Side-chain replacements in a minibinder for a DUF4259 protein

The target was a DUF4259 domain-containing protein from Actinomycetota.

Target sequence: MSDWNPKDPEALTTRYDLADWSVDDRADVAAALADAEIAHSWDGSELLVAQDTEQVVDAILDEIEDELDNHEDGDDESGEDNITEYELDEWSEGERKQLCDMLDNLDIGYRWDGTMLLVPIGVEAIVDSCLDSIDSRGVTFVDDNN

Starting binder sequence: SRRRRLLREVNLLVISVSMYLLVVEKARGNFAIFRMFYDIFRRNYEELMREYERFERDPEFRENMGRRRRALRKDLERFREILEEYEEEARRSN

In silico complex, binder last:
């Protein structure tokens, strides 16, 4: 149970498509799951849990939907982006590759749209730190094309 | 409003800590990877704790966001435990 790994293709995983849920609603879910000590993961707007916790997770999601009636006015200012974008067009290709190597080592999912890096909204803090690490080092032998 | 703005900020912290903890949990199974990123992990833990402590001083957070408050405390405590496990192991290695 505590060894459930959502990236393991043999793991028995249940997915919940929460794309219609706001960031606030997903935070309620994350908070409730953490409070209940239920391991979970996010793949974009999808919630992943161990299959054997599905019944409890269903109950939690139902409870949260009931509570959120007070906050579903359609006046949600979240913007509904489950992605944070980083425009890195002023970075060298070497720096962007260095960032990808760091993200790959951390098993963080990302995508590129040209020079724009797209990451899930929950990993912003670690991505920011990776960016700062590359900037503060500034001592790469190849800041420009060699 | 203020309450709505506070809730949004707290919710973003909850999501960030939850996903960050997953990254750190997966990294702890690989000592070489963990050592490589330890300074980043520790700095981010300290920043997340500072933000959590700011919310702890807000009576509205303490009185009206109990579930989020418990979730943050549990996840940040687990994060700290992982960092301490690494520090002990690194000390024994050298």
């Amino acid at each position: 149970m505590s060894d459930w790994n959502p990236k393991d293709p043999e793991a028995l995983t249940t997915r919940y498509d929460l794309a219609d849920w706001s960031v606030d609603d997903r935070a309620d879910v994350a908070a409730a799951l953490a409070d209940a000590e239920i391991a979970h993961s996010w793949d974009g707007s999808e919630l992943l849990v161990a299959q054997d916790t599905e019944q409890v997770v269903d109950a939690i999601l139902d409870e949260i939907e009931d509570e959120l009636d007070n906050h579903e006015d359609g006046d949600d200012e979240s913007g509904e982006d489950n992605i944070t974008e980083y425009e890195l067009d002023e970075w060298s290709e070497g720096e962007r590759k260095q960032l990808c190597d760091m993200l790959d080592n951390l098993d963080i999912g990302y995508r590129w749209d040209g020079t724009m890096l797209l990451v899930p909204i929950g990993v912003e803090a670690i991505v920011d730190s990776c960016l700062d690490s590359i900037d503060s080092r500034g001592v790469t032998f190849v800041d420009d094309n060699n | 409003s203020r309450r709505r703005r506070l809730l949004r900020e707290v919710n973003l912290l909850v999501i960030s800590v939850s996903m960050y903890l997953l990254v750190v949990e997966k990294a702890r199974g690989n000592f070489a990877i963990f050592r490589m990123f330890y300074d980043i992990f520790r700095r981010n833990y300290e920043e997340l704790m500072r933000e959590y402590e700011r919310f702890e001083r807000d009576p509205e957070f303490r009185e009206n966001m109990g579930r989020r408050r418990r979730a943050l405390r549990k996840d940040l405590e687990r994060f700290r435990e992982i960092l301490e496990e690494y520090e002990e192991e690194a000390r024994r290695s050298n």

All structures and binding outcomes described here were computed, and none was measured.

1. The first design combined R8V and L22F in binder helix 1, removing a positive charge and enlarging a hydrophobic side chain. The starting binder, which served as the baseline, had no reliable placement on the target, so its contacts were unknown. Predicted affinity fell. The variant could not be placed either, and neither replacement could be blamed alone.

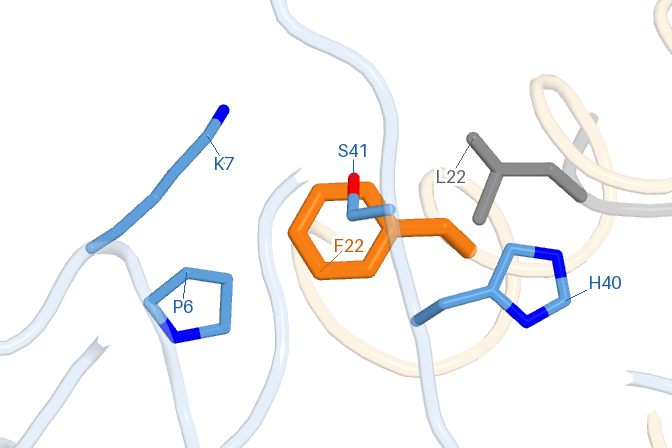
L22F is shown with target P6, K7, H40 and S41, with the old side chain gray, the new one orange and target residues blue. Only one of the repeated predictions is pictured each time, with dashes for its possible hydrogen bonds; the text counts only contacts that most of the models share.

2. N44R exchanged a short amide in helix 2 for a long, positively charged side chain. The design scored below the baseline. Its position on the target remained uncertain, leaving no contacts to explain why.

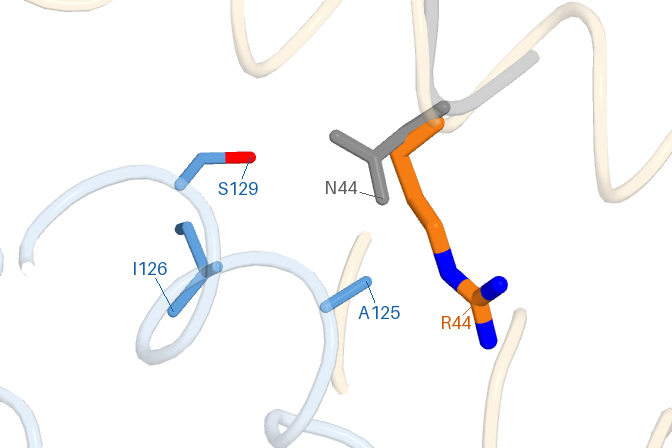
N44R is shown with target A125, I126 and S129.

3. F37M replaced an aromatic ring in helix 2 with a flexible hydrophobic chain. This was expected to be a weaker binder. The ring may have mattered, but no dependable model showed how.

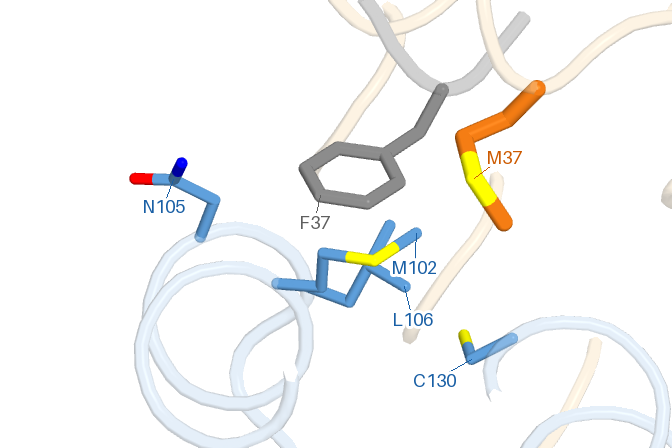
F37M is shown with target M102, N105, L106 and C130.

4. N11S shortened a polar side chain in helix 1. The modelled interaction got weaker, and the binding geometry stayed unresolved.

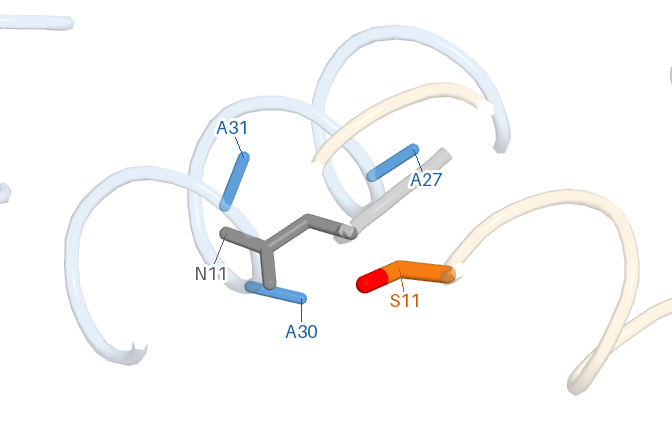
N11S is shown with target A27, A30 and A31, the old binder overlaid on the new pose.

5. R8K kept a positive charge in helix 1, while N44Y added an aromatic ring to helix 2. Predicted affinity fell. There were no trustworthy contacts to interpret, and the two effects could not be separated.

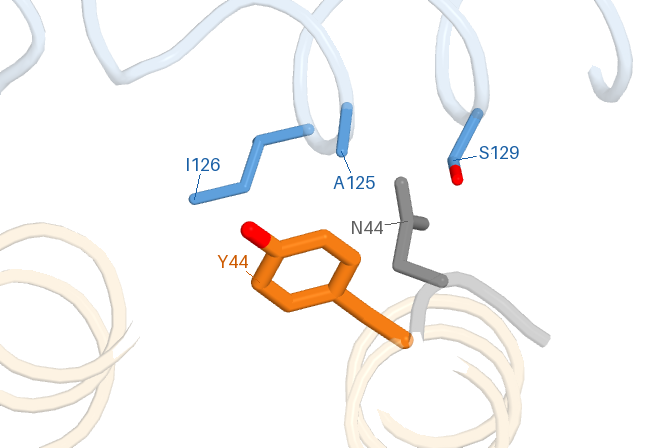
N44Y is shown with target A125, I126 and S129.

6. K26W put a bulky indole in place of a charged side chain in helix 1. It scored below the baseline, with no clear docking arrangement to suggest a cause.

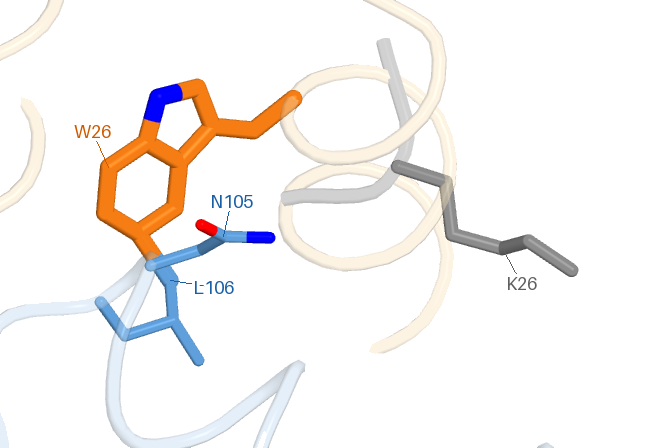
K26W is shown with target N105 and L106, the old binder overlaid on the new pose.

7. Y20F removed a hydroxyl from helix 1, and I40T introduced one into helix 2. Together they weakened the modelled interaction. The complex was too uncertain to implicate either.

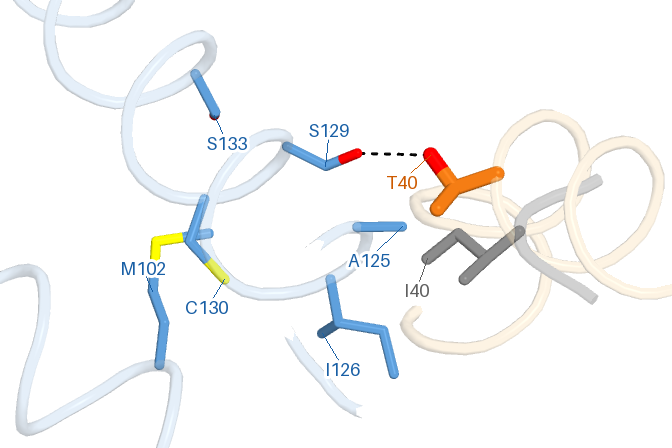
I40T is shown with target residues including I126, S129 and C130.

8. N11H swapped an amide in helix 1 for an imidazole ring. A weaker binder was expected, again without a settled placement. Both serine and histidine had thus fared worse than asparagine here.

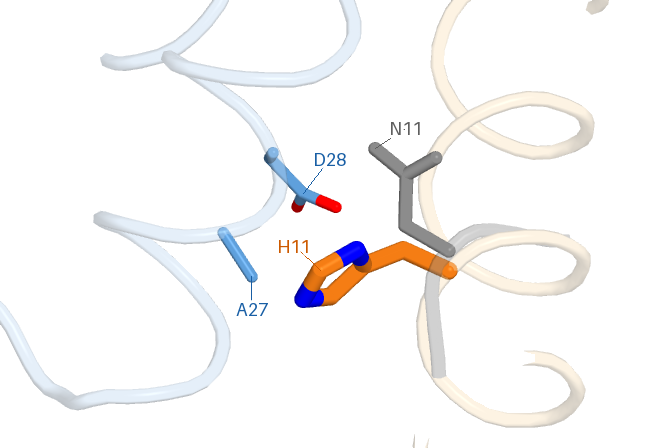
N11H is shown with target A27 and D28, the old binder overlaid on the new pose.

9. V23M replaced a compact, branched side chain in helix 1 with a longer one. Predicted affinity fell, and no reliable contacts accounted for it. The starting sequence remained the baseline.

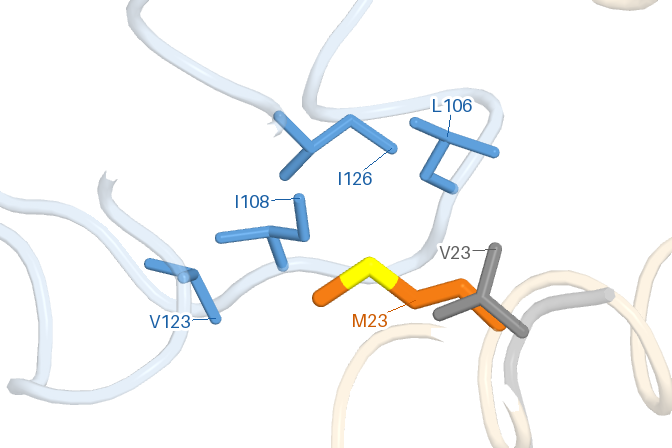
V23M is shown with target L106, I108, V123 and I126.

10. M19Q and L22S made two hydrophobic positions in helix 1 polar; neither old residue had assignable contacts. Predicted affinity rose sharply, and this design became the baseline. The binder now had a well-defined placement. Its Q19 lay against target W42 and G122 and hydrogen-bonded to the backbone of target G44. Its S22 rested on target W42 and hydrogen-bonded to target S41 and the W42 backbone. A small hydroxyl probably suited polar groups that leucine could not satisfy, although this design alone could not divide the credit.

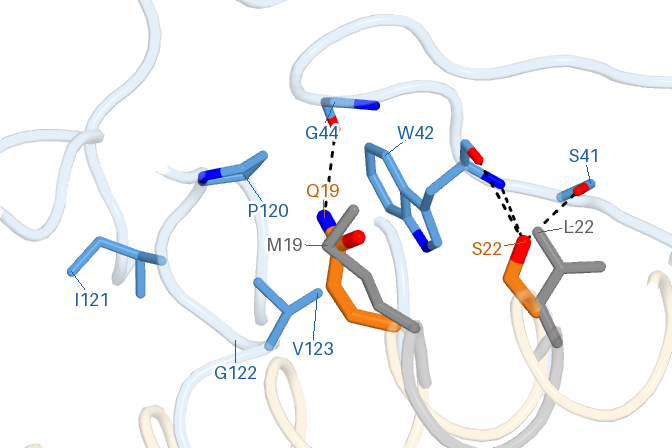
M19Q and L22S are shown with target residues including S41, W42, G44 and G122.

11. F37H altered the helix 2 ring that lay against target M102, N105 and L106. The design scored far below the baseline and could no longer be placed reliably. This largely hydrophobic patch probably suited phenylalanine better than the smaller, polar histidine. The earlier result with methionine suggested that shape mattered too.

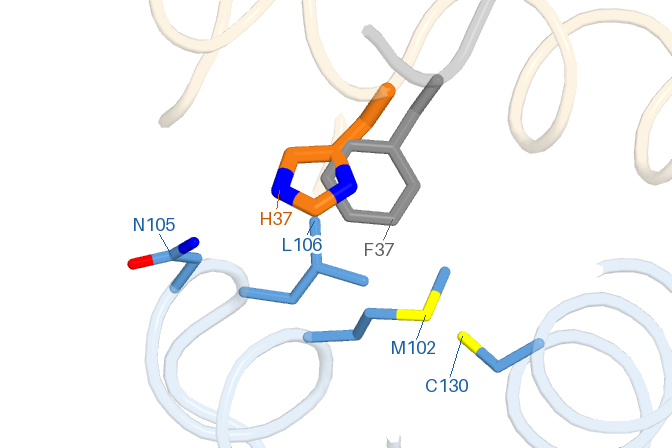
F37H is shown with target M102, N105, L106 and C130.

12. Y20T shrank a helix 1 residue that touched target A125 and I126. The modelled interaction got stronger, and the replacement was carried forward. T20 still touched target I126, while binder N44 gained both packing against I126 and a hydrogen bond to its backbone. Removing the large ring may have let helix 2 settle against this target helix.

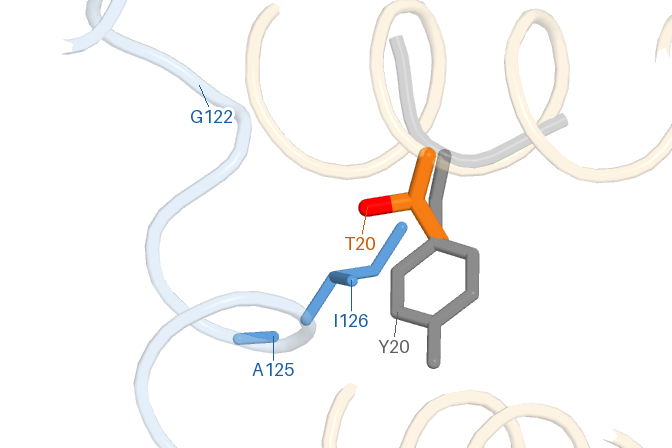
Y20T is shown with target G122, A125 and I126.

13. R67Y and R70K changed two arginines in helix 4. R67 had contacted target A31, A32 and D35, and R70 had formed a salt bridge with D35. Predicted affinity fell. Y67 kept the same neighbours and added a hydrogen bond to the target A32 backbone, but K70 only grazed D35, and binder K74 lost its packing against target D35 and E37. Poorer engagement of this acidic patch probably outweighed the new bond, though neither replacement was tested alone.

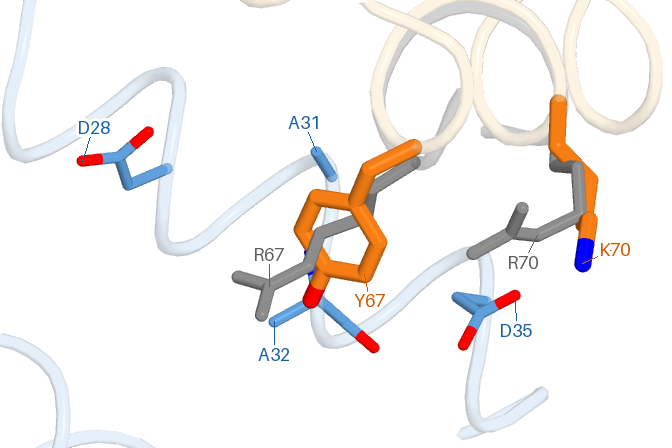
R67Y and R70K are shown with target D28, A31, A32 and D35.

14. Q19M restored the starting residue at a helix 1 position where glutamine touched target W42 and G122. The design scored above the baseline and replaced it. M19 kept both contacts and also reached target V123, although binder K26 lost a salt bridge to target D107. Methionine probably fitted these nonpolar surfaces better. The result also pointed to L22S as the likely source of the gain in design 10.

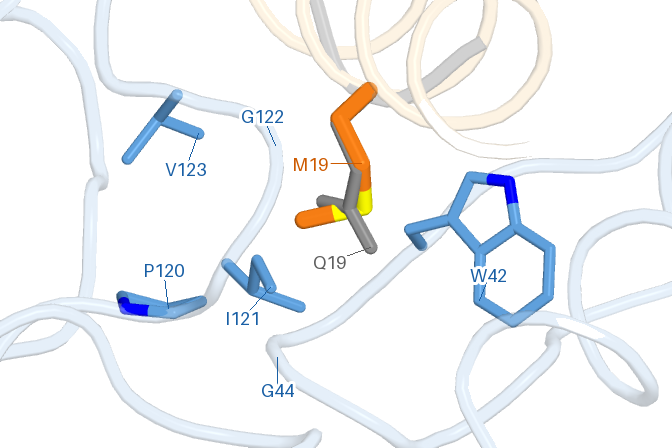
Q19M is shown with target residues including W42, G122 and V123.

15. R8K in helix 1 and R70E in helix 4 replaced arginines that formed salt bridges with target D24 and D35, respectively. This was expected to be a much weaker binder. K8 hardly reached D24, and E70 had no lasting contact. The binder shifted and made some new contacts, but its S18 lost a hydrogen bond to target W42 and its M19 left target G122 and V123. Losing both salt bridges and placing a negative charge near D35 plausibly caused the drop, with each replacement's share unknown.

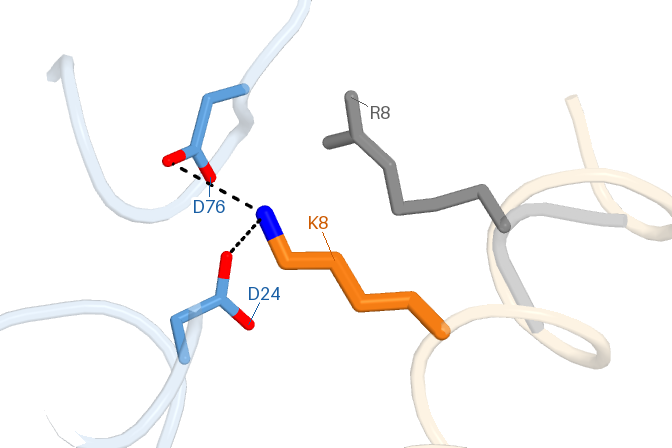
R8K is shown with target D24 and D76, the old binder overlaid on the new pose.

16. V14M lengthened a helix 1 side chain that sat against target A27 and A31. The modelled interaction weakened. M14 added target A30, and contacts changed elsewhere: binder K26 and R67 gained salt bridges, while binder K26 and K74 lost hydrogen bonds to the target backbone. Valine may have fitted this alanine-rich surface better, but the mixed changes gave no clear explanation.

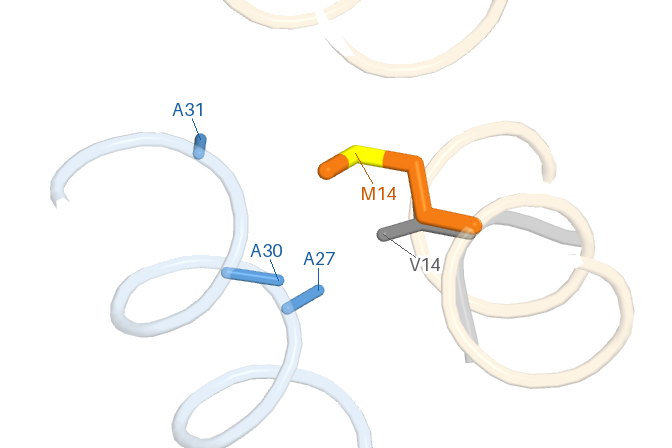
V14M is shown with target A27, A30 and A31.

17. F31P placed proline at a helix 2 position with no persistent target contact. Predicted affinity was essentially unchanged, and the baseline was retained. P31 also stayed off the interface, which probably explained the tolerance. A new salt bridge between binder R8 and target D81 brought no evident benefit.

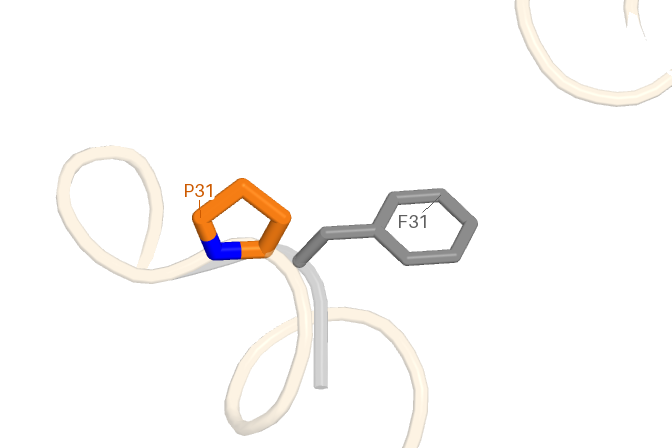
F31P is shown with no target residue near enough to draw.

18. I40N put an amide in place of a hydrophobic helix 2 side chain that rested on target S129 and C130. Predicted affinity fell steeply. N40 hydrogen-bonded to the S129 backbone but lost the packing, and the binder moved. Its F37 gained target C130, while its T20, S22 and V23 lost packing against target I126, W42 and I108, respectively. The hydrogen bond apparently could not substitute for a nonpolar contact that helped seat both helices.

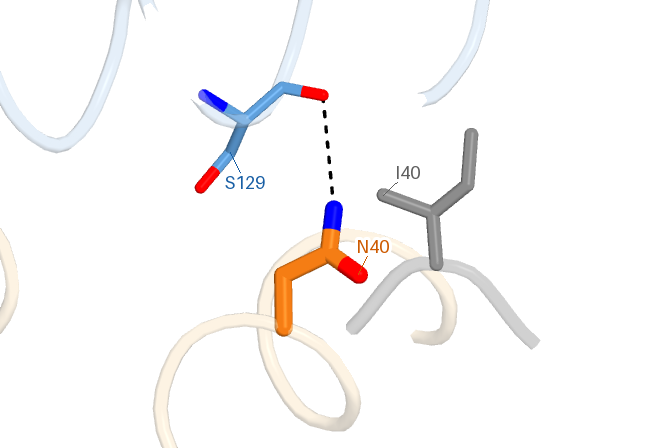
I40N is shown with target S129, the old binder overlaid on the new pose.

19. L12F enlarged a helix 1 residue that touched target V23. The design scored about level with the baseline and was not carried forward. F12 touched target I121 instead, and binder R8 lost its salt bridge with target D24. One hydrophobic contact may simply have stood in for another.

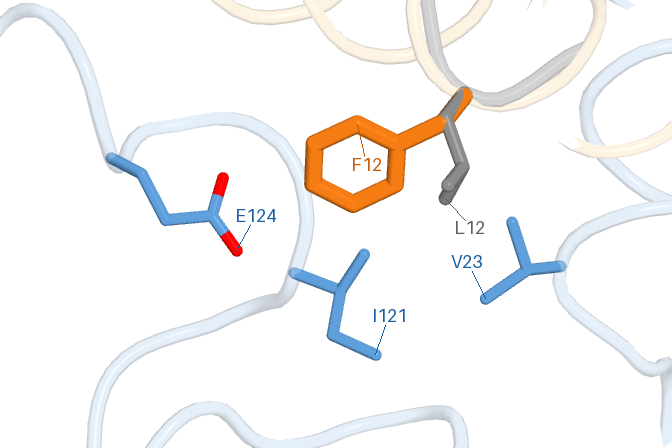
L12F is shown with target V23, I121 and E124.

The best overall was design 14, which differed from the start by Y20T and L22S. It had a confidently modelled interface and was expected to be a much stronger binder than the starting sequence.

Final binder sequence: SRRRRLLREVNLLVISVSMTLSVVEKARGNFAIFRMFYDIFRRNYEELMREYERFERDPEFRENMGRRRRALRKDLERFREILEEYEEEARRSN

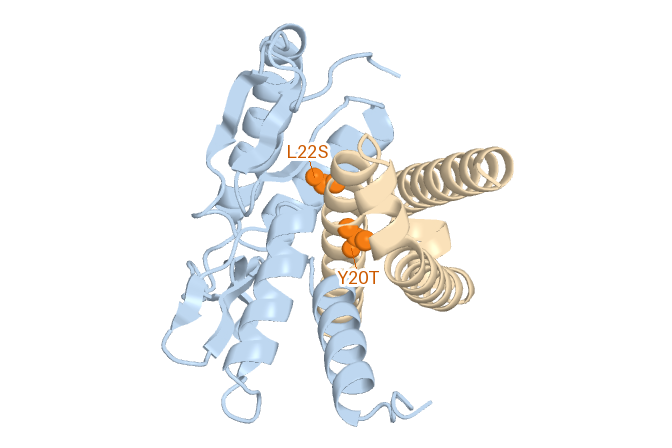
The final complex is shown with the target pale blue, the binder pale orange and the side chains changed by Y20T and L22S as orange spheres.

In binder helix 1, the predictions favored a small hydrogen-bonding serine at 22, facing target S41 and W42, and a compact threonine at 20, against target I126. Methionine was preferred to glutamine at 19, beside target W42 and V123, and valine to methionine at 14. In helix 2, they favored hydrophobic packing, with phenylalanine at 37 against target M102 and L106 and isoleucine at 40 against target S129 and C130. Binder N44 supplied hydrogen bonds nearby.

Around this core, the best model paired binder R8, R43, R68, R70 and K74 with acidic target residues, although none of these was tested individually. The predictions argued against polar replacements at binder positions 37 and 40, extra bulk at 14 and 20 and probably 22, and paired replacements that gave up the arginine salt bridge to target D35. Positions 12 and 31 tolerated the replacements tried, with no predicted gain.